Substitutions at an antibody interface with the protein Q9LSS7

A lysine projects from a loop of the target, the protein with UniProt accession Q9LSS7, into a cluster of aromatic and acidic side chains on an antibody Fv. All structures and binding outcomes described here come from computation, not measurement.

Target sequence: MGNTSDDDKILSYEDVVLRRSDLDILNGPIFLNDRVIEFYLSFLSTVHSSTTISLIPPSIAFWISNCPDTEYLKDFMKPLNLRDKDLLILPVNDNSNVEVAEGGLHWSLLVYYKEANTFVHHDSYMGVNRWSAKQLFKAVSPFVSNGDASYKECTDTPQQKNGYDCGVFLLATARVICEWFSSGGMKNRDELWFANVKETVPDLVNHLREEILALIKKLMSESVSK

Starting Fv: VH: QVQLQESGPGLVKPSQTLSLTCSFSGFSLSTSGVGVGWIRQPSGKGLEWLAYIYWDDDKSYNPSLKSRLTISKDTSKNQVSLKITSVTAADTAVYFCARWPASTFDYWGQGTLVTVSS VL: DIQMTQSTSSLSASVGDRVTITCRASQRITNYLSWYQQKPGKAVKLLIYYASSLQSGVPSRFSGSGSGTDYTLTISSLQQEDFATYFCQQSYSTPYTFGQGTKLEIK

Backbone model:
């Protein structure tokens, strides 16, 4: 991954520790790792600080979808208070091996919106994560509804044009949905945030790596001044 | 039903501009997440990607040909056009258009043969 | 540019045979690999995308596997209509590139 100098810690943000190699990932045409994903989801959580929004870290979402024991899952889910949330943002990864925490190759996004009682899956590459998204939906649904939540594939999701930007699409879509929710939310049960995602995400993904890099550099500068 | 059909001149003289049109039905370029691409195949040879145009007018070209290629769309007519300037015998090929949802070509036209000959 | 290599240009087989066709990328493409079927006078047909995802309407005797740089198309029991040329394509980065093709012929 990185060599010794590339692995130097550059920033602690919430529960995420970023390293120099994470800057290289953002600069290059390189698949975004769990750390960059978690960092930006934590940043969005700070910006949209609300007790009714939960942005779930990648490792937590992966564990939830792969937990083999229903009772253990109940104990794990209880402190998350998901029933109290109006919006859940859940990253989806295609890693099915519970013994490898960071083994996936494709990121997508599963979103629960309580007012519509609906899970929506956004996949930027031809729906290839549909199975993984459905496993996560089945695992989470009992803890936010009485098992009657709807599941929907959003077929109008903007599509990636390469093999390394799926994480960028995940973060851009999450950001647009959080902004939609914070601006008042539901217009139409069948439309939700879909028009906003369609209209905003394509342009946002062209610049988001640069925006995240600038954000990290700003936060690093603030950390050094102290 | 998704269908695409290429149309072109059949024969083009060297140094001229080759113009191709893809007419399609069963989808629209006003729909998010889709585009149209062009691929060519010289006789007895492999496939070569040329360009794509996406529903939001984002475009990309094969770098080896970029200076000679122009792709455009007319969303209201369900058409995509490709121009290749300064053609030579090396541009003789069957030209395909294909629907492009995400760097993969899920529906293709039948292809149109273009011969460059004096 | 990412080069795609299909080392076998031609392969002979009989109806009912299990056939494998291989494709190698010059760098890791992390499952961004598609397989196409081409028959003379017919439109090219997508079979497999994302290394192993079967396109709608494609018979289940077709399957894809592999990872990293090495990918395989398998036809579990060859049918008369499967004699064609097969191409792999990387969808990882532009320029999108194709293998040279493998022609599957009747033995």
């Amino acid at each position: 991954m990185g060599n010794t100098s590339d692995d130097d810690k550059i920033l602690s943000y919430e529960d995420v520790v970023l390293r120099r190699s994470d800057l290289d990932i953002l600069n290059g045409p390189i698949f975004l790792n769990d750390r960059v994903i978690e960092f930006y989801l934590s940043f969005l959580s700070t910006v949209h600080s609300s007790t009714t929004i939960s942005l779930i870290p990648p490792s937590i979402a992966f564990w939830i979808s792969n937990c083999p024991d229903t009772e253990y899952l109940k104990d794990f889910m209880k402190p998350l208070n998901l029933r109290d949330k109006d919006l859940l943002i859940l990253p989806v990864n295609d890693n099915s091996n519970v013994e490898v925490a960071e083994g996936g190759l494709h990121w997508s996004l599963l979103v629960y919106y309580k007012e519509a009682n609906t899970f929506v899956h956004h996949d930027s590459y031809m729906g290839v994560n549909r199975w993984s998204a459905k496993q996560l939906f089945k695992a989470v649904s009992p803890f936010v509804s009485n098992g009657d939540a709807s599941y929907k594939e959003c077929t109008d999701t903007p599509q990636q044009k390469n093999g390394y930007d799926c994480g960028v699409f995940l973060l851009a879509t999450a950001r647009v949905i959080c902004e939609w929710f914070s601006s008042g939310g539901m217009k139409n049960r069948d439309e939700l945030w879909f028009a906003n995602v369609k209209e905003t995400v394509p342009d946002l993904v062209n610049h988001l790596r640069e925006e995240i890099l600038a954000l990290i550099k700003k936060l690093m500068s603030e950390s050094v001044s102290k | 039903q998704v269908q695409l059909q290429e149309s072109g001149p059949g024969l083009v003289k060297p140094s001229q501009t080759l113009s191709l049109t893809c007419s399609f039905s069963g989808f629209s370029l006003s729909t998010s997440g889709v585009g149209v691409g062009w691929i060519r195949q010289p006789s007895g040879k492999g496939l070569e990607w040329l360009a794509y145009i996406y529903w939001d007018d984002d475009k990309s070209y094969n770098p080896s040909l970029k200076s000679r290629l122009t792709i455009s769309k007319d969303t209201s007519k369900n058409q995509v056009s490709l121009k290749i300037t300064s053609v030579t015998a090396a541009d003789t090929a069957v030209y395909f258009c294909a629907r492009w949802p995400a760097s993969t070509f899920d529906y293709w036209g039948q292809g149109t043969l273009v011969t460059v000959s004096s | 540019d990412i080069q795609m290599t299909q080392s076998t240009s031609s392969l002979s087989a009989s109806v009912g045979d299990r056939v494998t066709i291989t494709c190698r990328a010059s760098q890791r493409i992390t499952n961004y690999l598609s397989w196409y079927q081409q028959k003379p006078g017919k439109a090219v047909k997508l079979l497999i995308y994302y290394a192993s995802s079967l396109q709608s309407g494609v018979p289940s005797r077709f399957s894809g596997s592999g990872s990293g740089t090495d990918y395989t198309l398998t036809i579990s029991s060859l049918q008369q209509e499967d004699f064609a040329t097969y191409f792999c394509q990387q969808s990882y980065s532009t320029p999108y590139t194709f293998g040279q093709g493998t022609k599957l012929e009747i033995k």

Numbering runs sequentially along each chain, without an antibody scheme. Binder residues are labelled heavy or light, and unlabelled residues belong to the target. The lysine, K161, lies against heavy Y54 and W100 and forms a salt bridge with heavy D58, while both chains meet Y125 and M126. Each mutant is made from and compared with the baseline, the best design so far.

Heavy T104R with light Y92L replaces a threonine that hydrogen-bonds to Y125 and touches M126, and a tyrosine that covers G163 and Y164, its backbone bonded to that of G163. The mutant is expected to reduce affinity greatly. No reliable pose emerges, so crowding by arginine and loss of the aromatic ring are only possible causes.

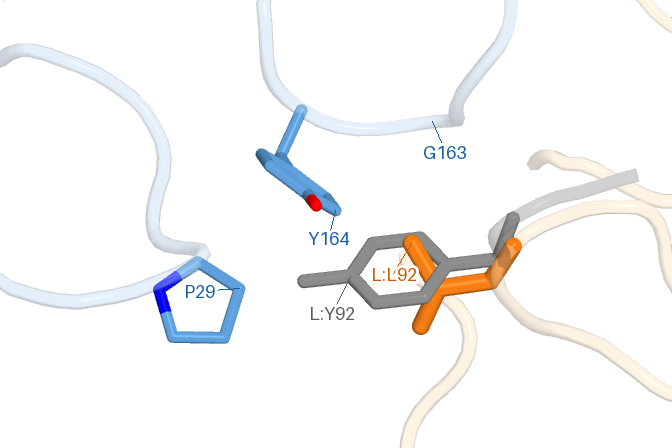
Light Y92L near P29, G163 and Y164, with the old side chain gray, the new one orange and target residues blue. These views use one predicted model apiece and draw its polar contacts as dashes; some don't hold up in repeat predictions, and the text doesn't count them.

In heavy Y54F/W100Y, both original rings lie against K161, and the tyrosine also hydrogen-bonds to the Q159 backbone. Predicted affinity is about the same, and the baseline stands. Both new rings still meet K161, the Q159 bond disappears, and heavy S103 replaces heavy T104 in bonding to Y125. The lysine seems to accept different aromatic neighbours.

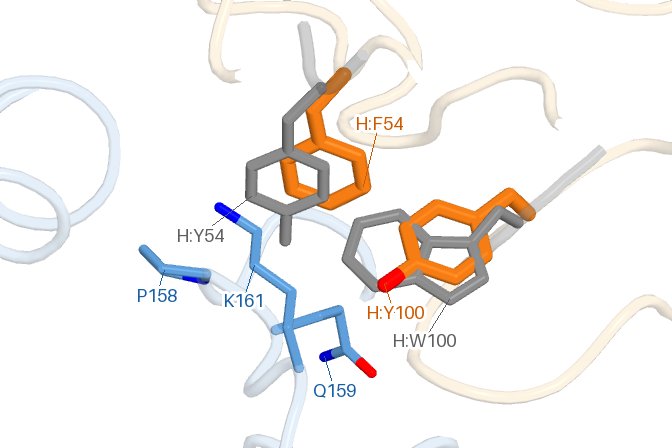
Heavy Y54F/W100Y with P158, Q159 and K161.

Heavy W100Y/S103N changes the tryptophan beside K161 and a serine that only grazes Y125, Q160 and K161. Together the substitutions are expected to reduce affinity. The tyrosine keeps contact with K161, while the asparagine presses against Y125, K161 and N162 and bonds to the N162 backbone. Heavy T104 loses its bond to Y125, this time without replacement, which may outweigh the added contacts.

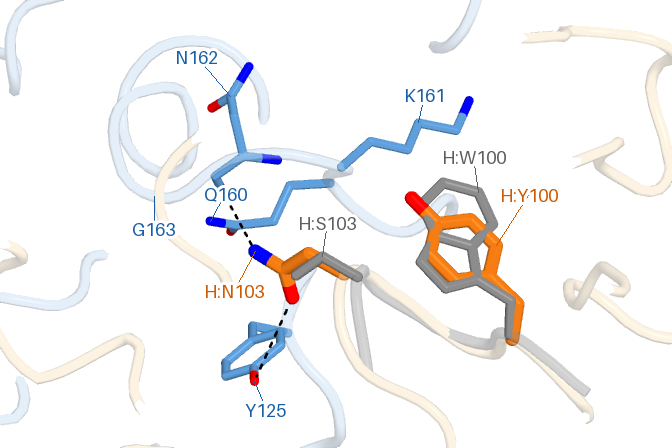
Heavy W100Y/S103N with Y125, Q160, K161 and N162.

Heavy G33S adds a side chain in CDR-H1, where glycine scarcely reaches T157 and Q159. This substitution is expected to enhance affinity, and it enters the baseline. The serine rests against D156 and forms hydrogen bonds involving both backbone and side-chain atoms; elsewhere, light Y49 bonds to the M126 backbone. The gain probably comes from engaging an aspartate that glycine leaves unused.

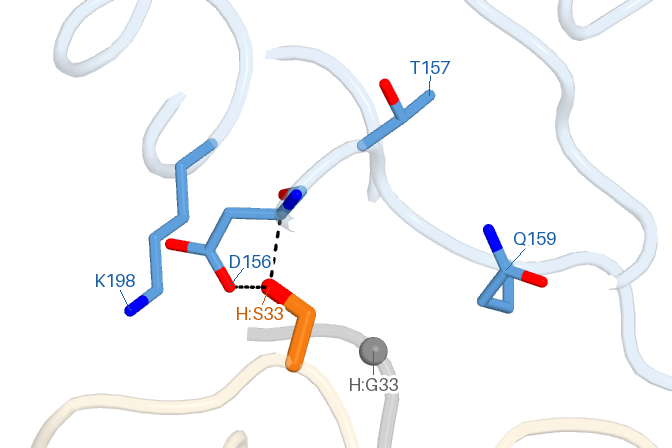
Heavy G33S with D156, T157, Q159 and K198.

Heavy S33G/W100Y with light T94D alters the serine on D156, the tryptophan on K161 and a CDR-L3 threonine with no stable partner. A large reduction in affinity is predicted. Glycine gives up D156, neither the tyrosine nor the new aspartate holds the target, and heavy Y54 loses its Q159 bond, although heavy D56 gains a salt bridge to K161. Releasing D156 plausibly contributes, but its share cannot be separated.

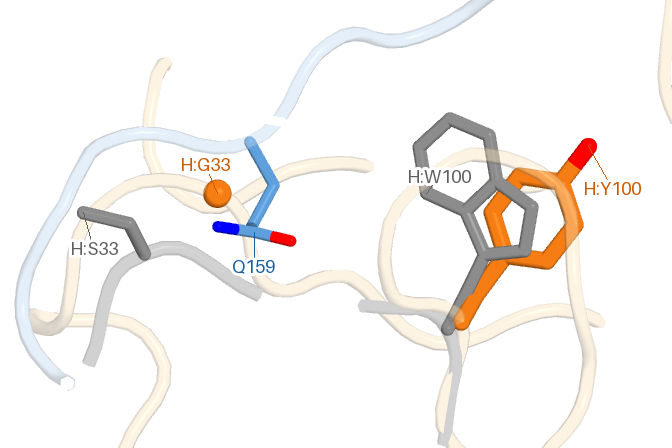
Heavy S33G/W100Y near Q159, with the old binder superimposed on the new pose.

Heavy S30D/W100Y changes a CDR-H1 serine at the fringe of K198, along with the tryptophan on K161. The pair is expected to enhance affinity and is carried forward. The aspartate remains marginal, whereas the tyrosine is joined on K161 by heavy Y52 and S103, the latter also bonding to Y125. Bonds to the Q159 and M126 backbones are lost. Repacking around the lysine may help, but earlier mutants containing heavy W100Y show no gain, so neither substitution earns sole credit.

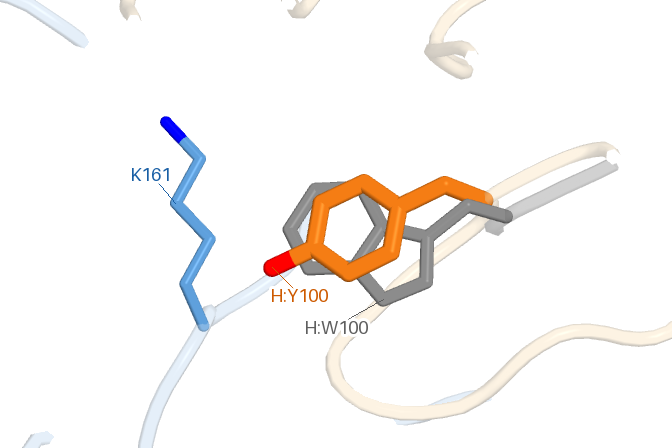
Heavy W100Y beside K161.

Light Y50I replaces a CDR-L2 ring lying across Y125 and V128. The expected effect is reduced affinity. Isoleucine reaches both residues, but light T30 loses contact with L105. A branched aliphatic side chain probably fits this surface less well than a broad ring with a hydroxyl.

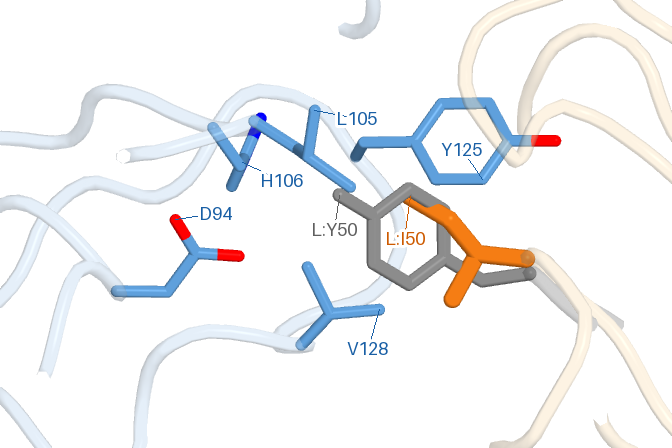
Light Y50I with D94, L105, Y125 and V128.

Heavy D30S with light N31T/S93N involves an aspartate close to K198, an asparagine resting on L105 and a serine skimming Y164. Affinity is expected to hold steady, and the mutant is not retained. Light positions 30 and 31 leave L105, while light R28 engages E102 and light T30 meets G103, perhaps an even exchange. The other substituted positions stay peripheral.

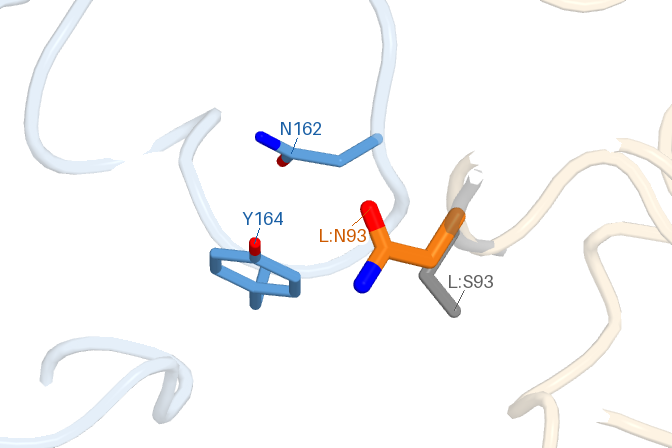
Light S93N with N162 and Y164.

Light N31H changes only the CDR-L1 asparagine on L105. With little predicted effect on affinity, the baseline stays. Histidine preserves the contact, suggesting that either side chain can cover the leucine. A new salt bridge between light R28 and E102 brings no evident benefit.

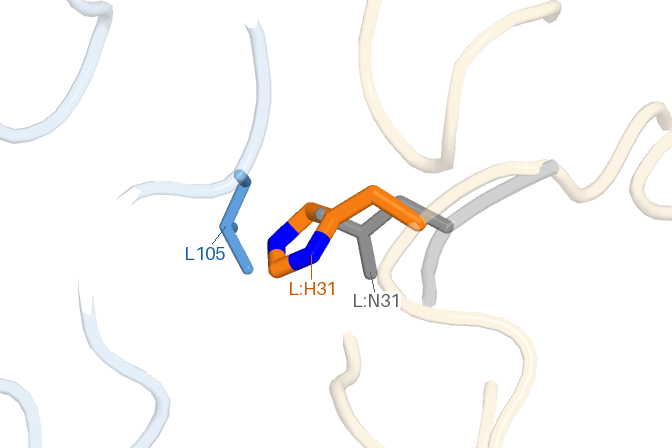
Light N31H beside L105.

Heavy D57K with light A51T/T94E alters residues in CDR-H2, CDR-L2 and CDR-L3, none in lasting contact with the target. This mutant is expected to enhance affinity slightly and becomes the baseline. Only the glutamate approaches the target, just brushing K161. Charge attraction is conceivable, but the contacts do not explain the gain.

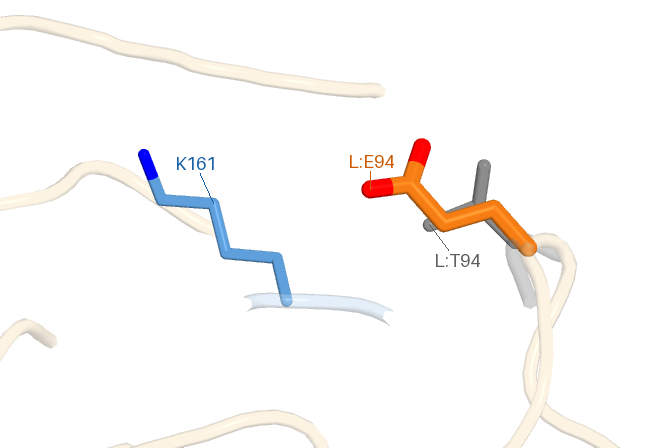
Light T94E near K161.

Heavy D30S with light S34A replaces the aspartate bordering K198 and a CDR-L1 serine lacking a regular target partner. No appreciable change in affinity is expected, and neither substitution is kept. Heavy T104 regains its bond to Y125, but the new residues engage the target no more than the old, which may explain the tolerance.

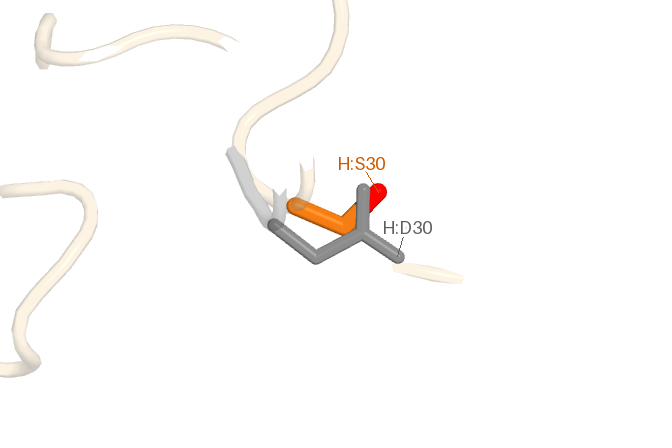
Heavy D30S, with no target residue near enough to draw.

Heavy S33E puts a longer, charged side chain in place of the serine bonded to D156. Computed affinity remains similar, so serine stays in the baseline. Glutamate gives up the hydrogen bonds but still lies against D156, and it reaches K198 to form a salt bridge. That ion pair may compensate for the lost bonds.

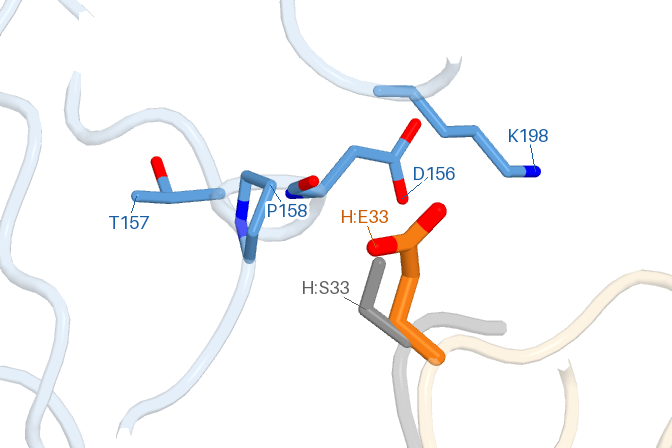
Heavy S33E with D156, T157, P158 and K198.

Heavy D30S/K57R with light S34A changes the aspartate at the edge of K198 and two residues without persistent target contacts. This combination is expected to leave affinity essentially unchanged and is set aside. Heavy T104 again bonds to Y125, while arginine, like lysine, finds no partner, consistent with a conservative exchange outside the contact surface.

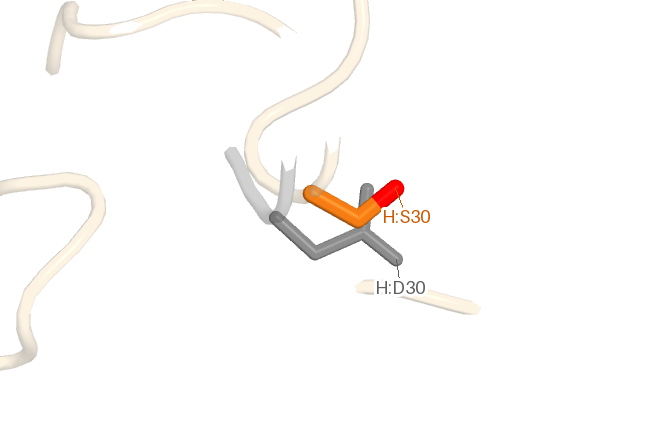
Heavy D30S, with no target residue within drawing distance.

Light Y32L replaces a CDR-L1 tyrosine that sits against Y125 and G163 and hydrogen-bonds to Q160. It is expected to reduce affinity sharply. Leucine still touches Y125 and G163 and adds F31, but cannot make the Q160 bond. The heavy chain gains contacts at P158 and Q159 while losing others at D156, K161 and K198, so the tyrosine may help position the whole Fv.

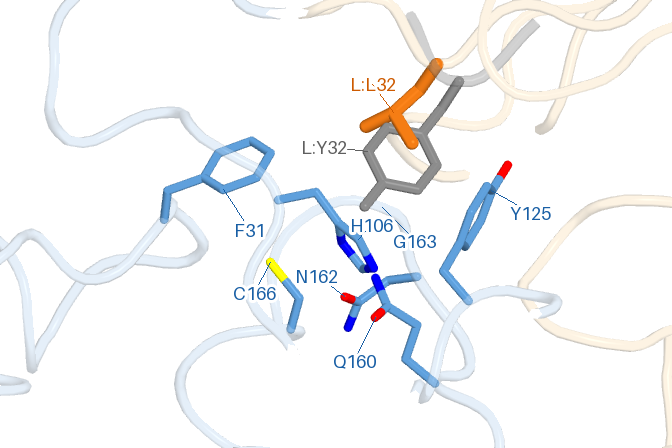
Light Y32L with F31, H106, Y125, Q160 and G163.

The best design overall carries heavy S30D/G33S/D57K/W100Y and light A51T/T94E. Its interface is confidently modelled, and these substitutions together are expected to enhance affinity greatly over the starting Fv.

Final Fv: VH: QVQLQESGPGLVKPSQTLSLTCSFSGFSLDTSSVGVGWIRQPSGKGLEWLAYIYWDKDKSYNPSLKSRLTISKDTSKNQVSLKITSVTAADTAVYFCARYPASTFDYWGQGTLVTVSS VL: DIQMTQSTSSLSASVGDRVTITCRASQRITNYLSWYQQKPGKAVKLLIYYTSSLQSGVPSRFSGSGSGTDYTLTISSLQQEDFATYFCQQSYSEPYTFGQGTKLEIK

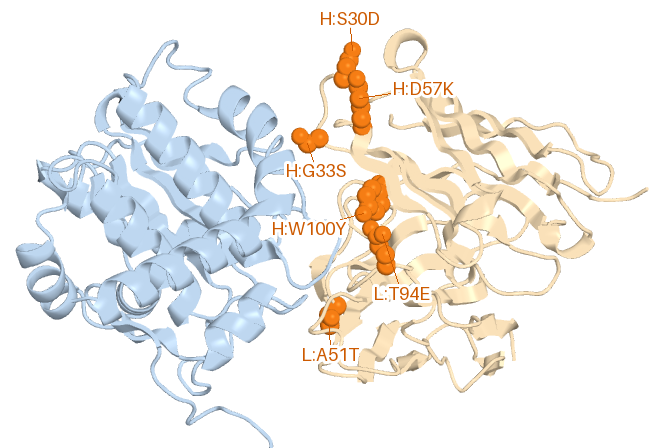
The whole final complex, with the target pale blue, the binder pale orange and side chains that differ from the start as orange spheres.

The predictions favor a binder that surrounds K161 with aromatic rings at heavy 52, 54 and 100 and offers it a carboxylate at heavy 58. They also favor a side chain at heavy 33 that reaches D156, either a hydrogen-bonding serine or a glutamate that additionally pairs with K198, a residue heavy W55 also covers. Around Y125, tyrosines are preferred at light 32 and 50, accompanied by small hydroxyl side chains at heavy 103 and 104, with light Y92 over G163 and Y164.

Heavy 30 and 57 and light 31 and 34 appear more permissive. The choices to avoid are glycine at heavy 33, leucine at light 32 and isoleucine at light 50. Larger residues at heavy 103 or 104 and leucine at light 92 also look unfavorable, though that prediction rests only on combined substitutions.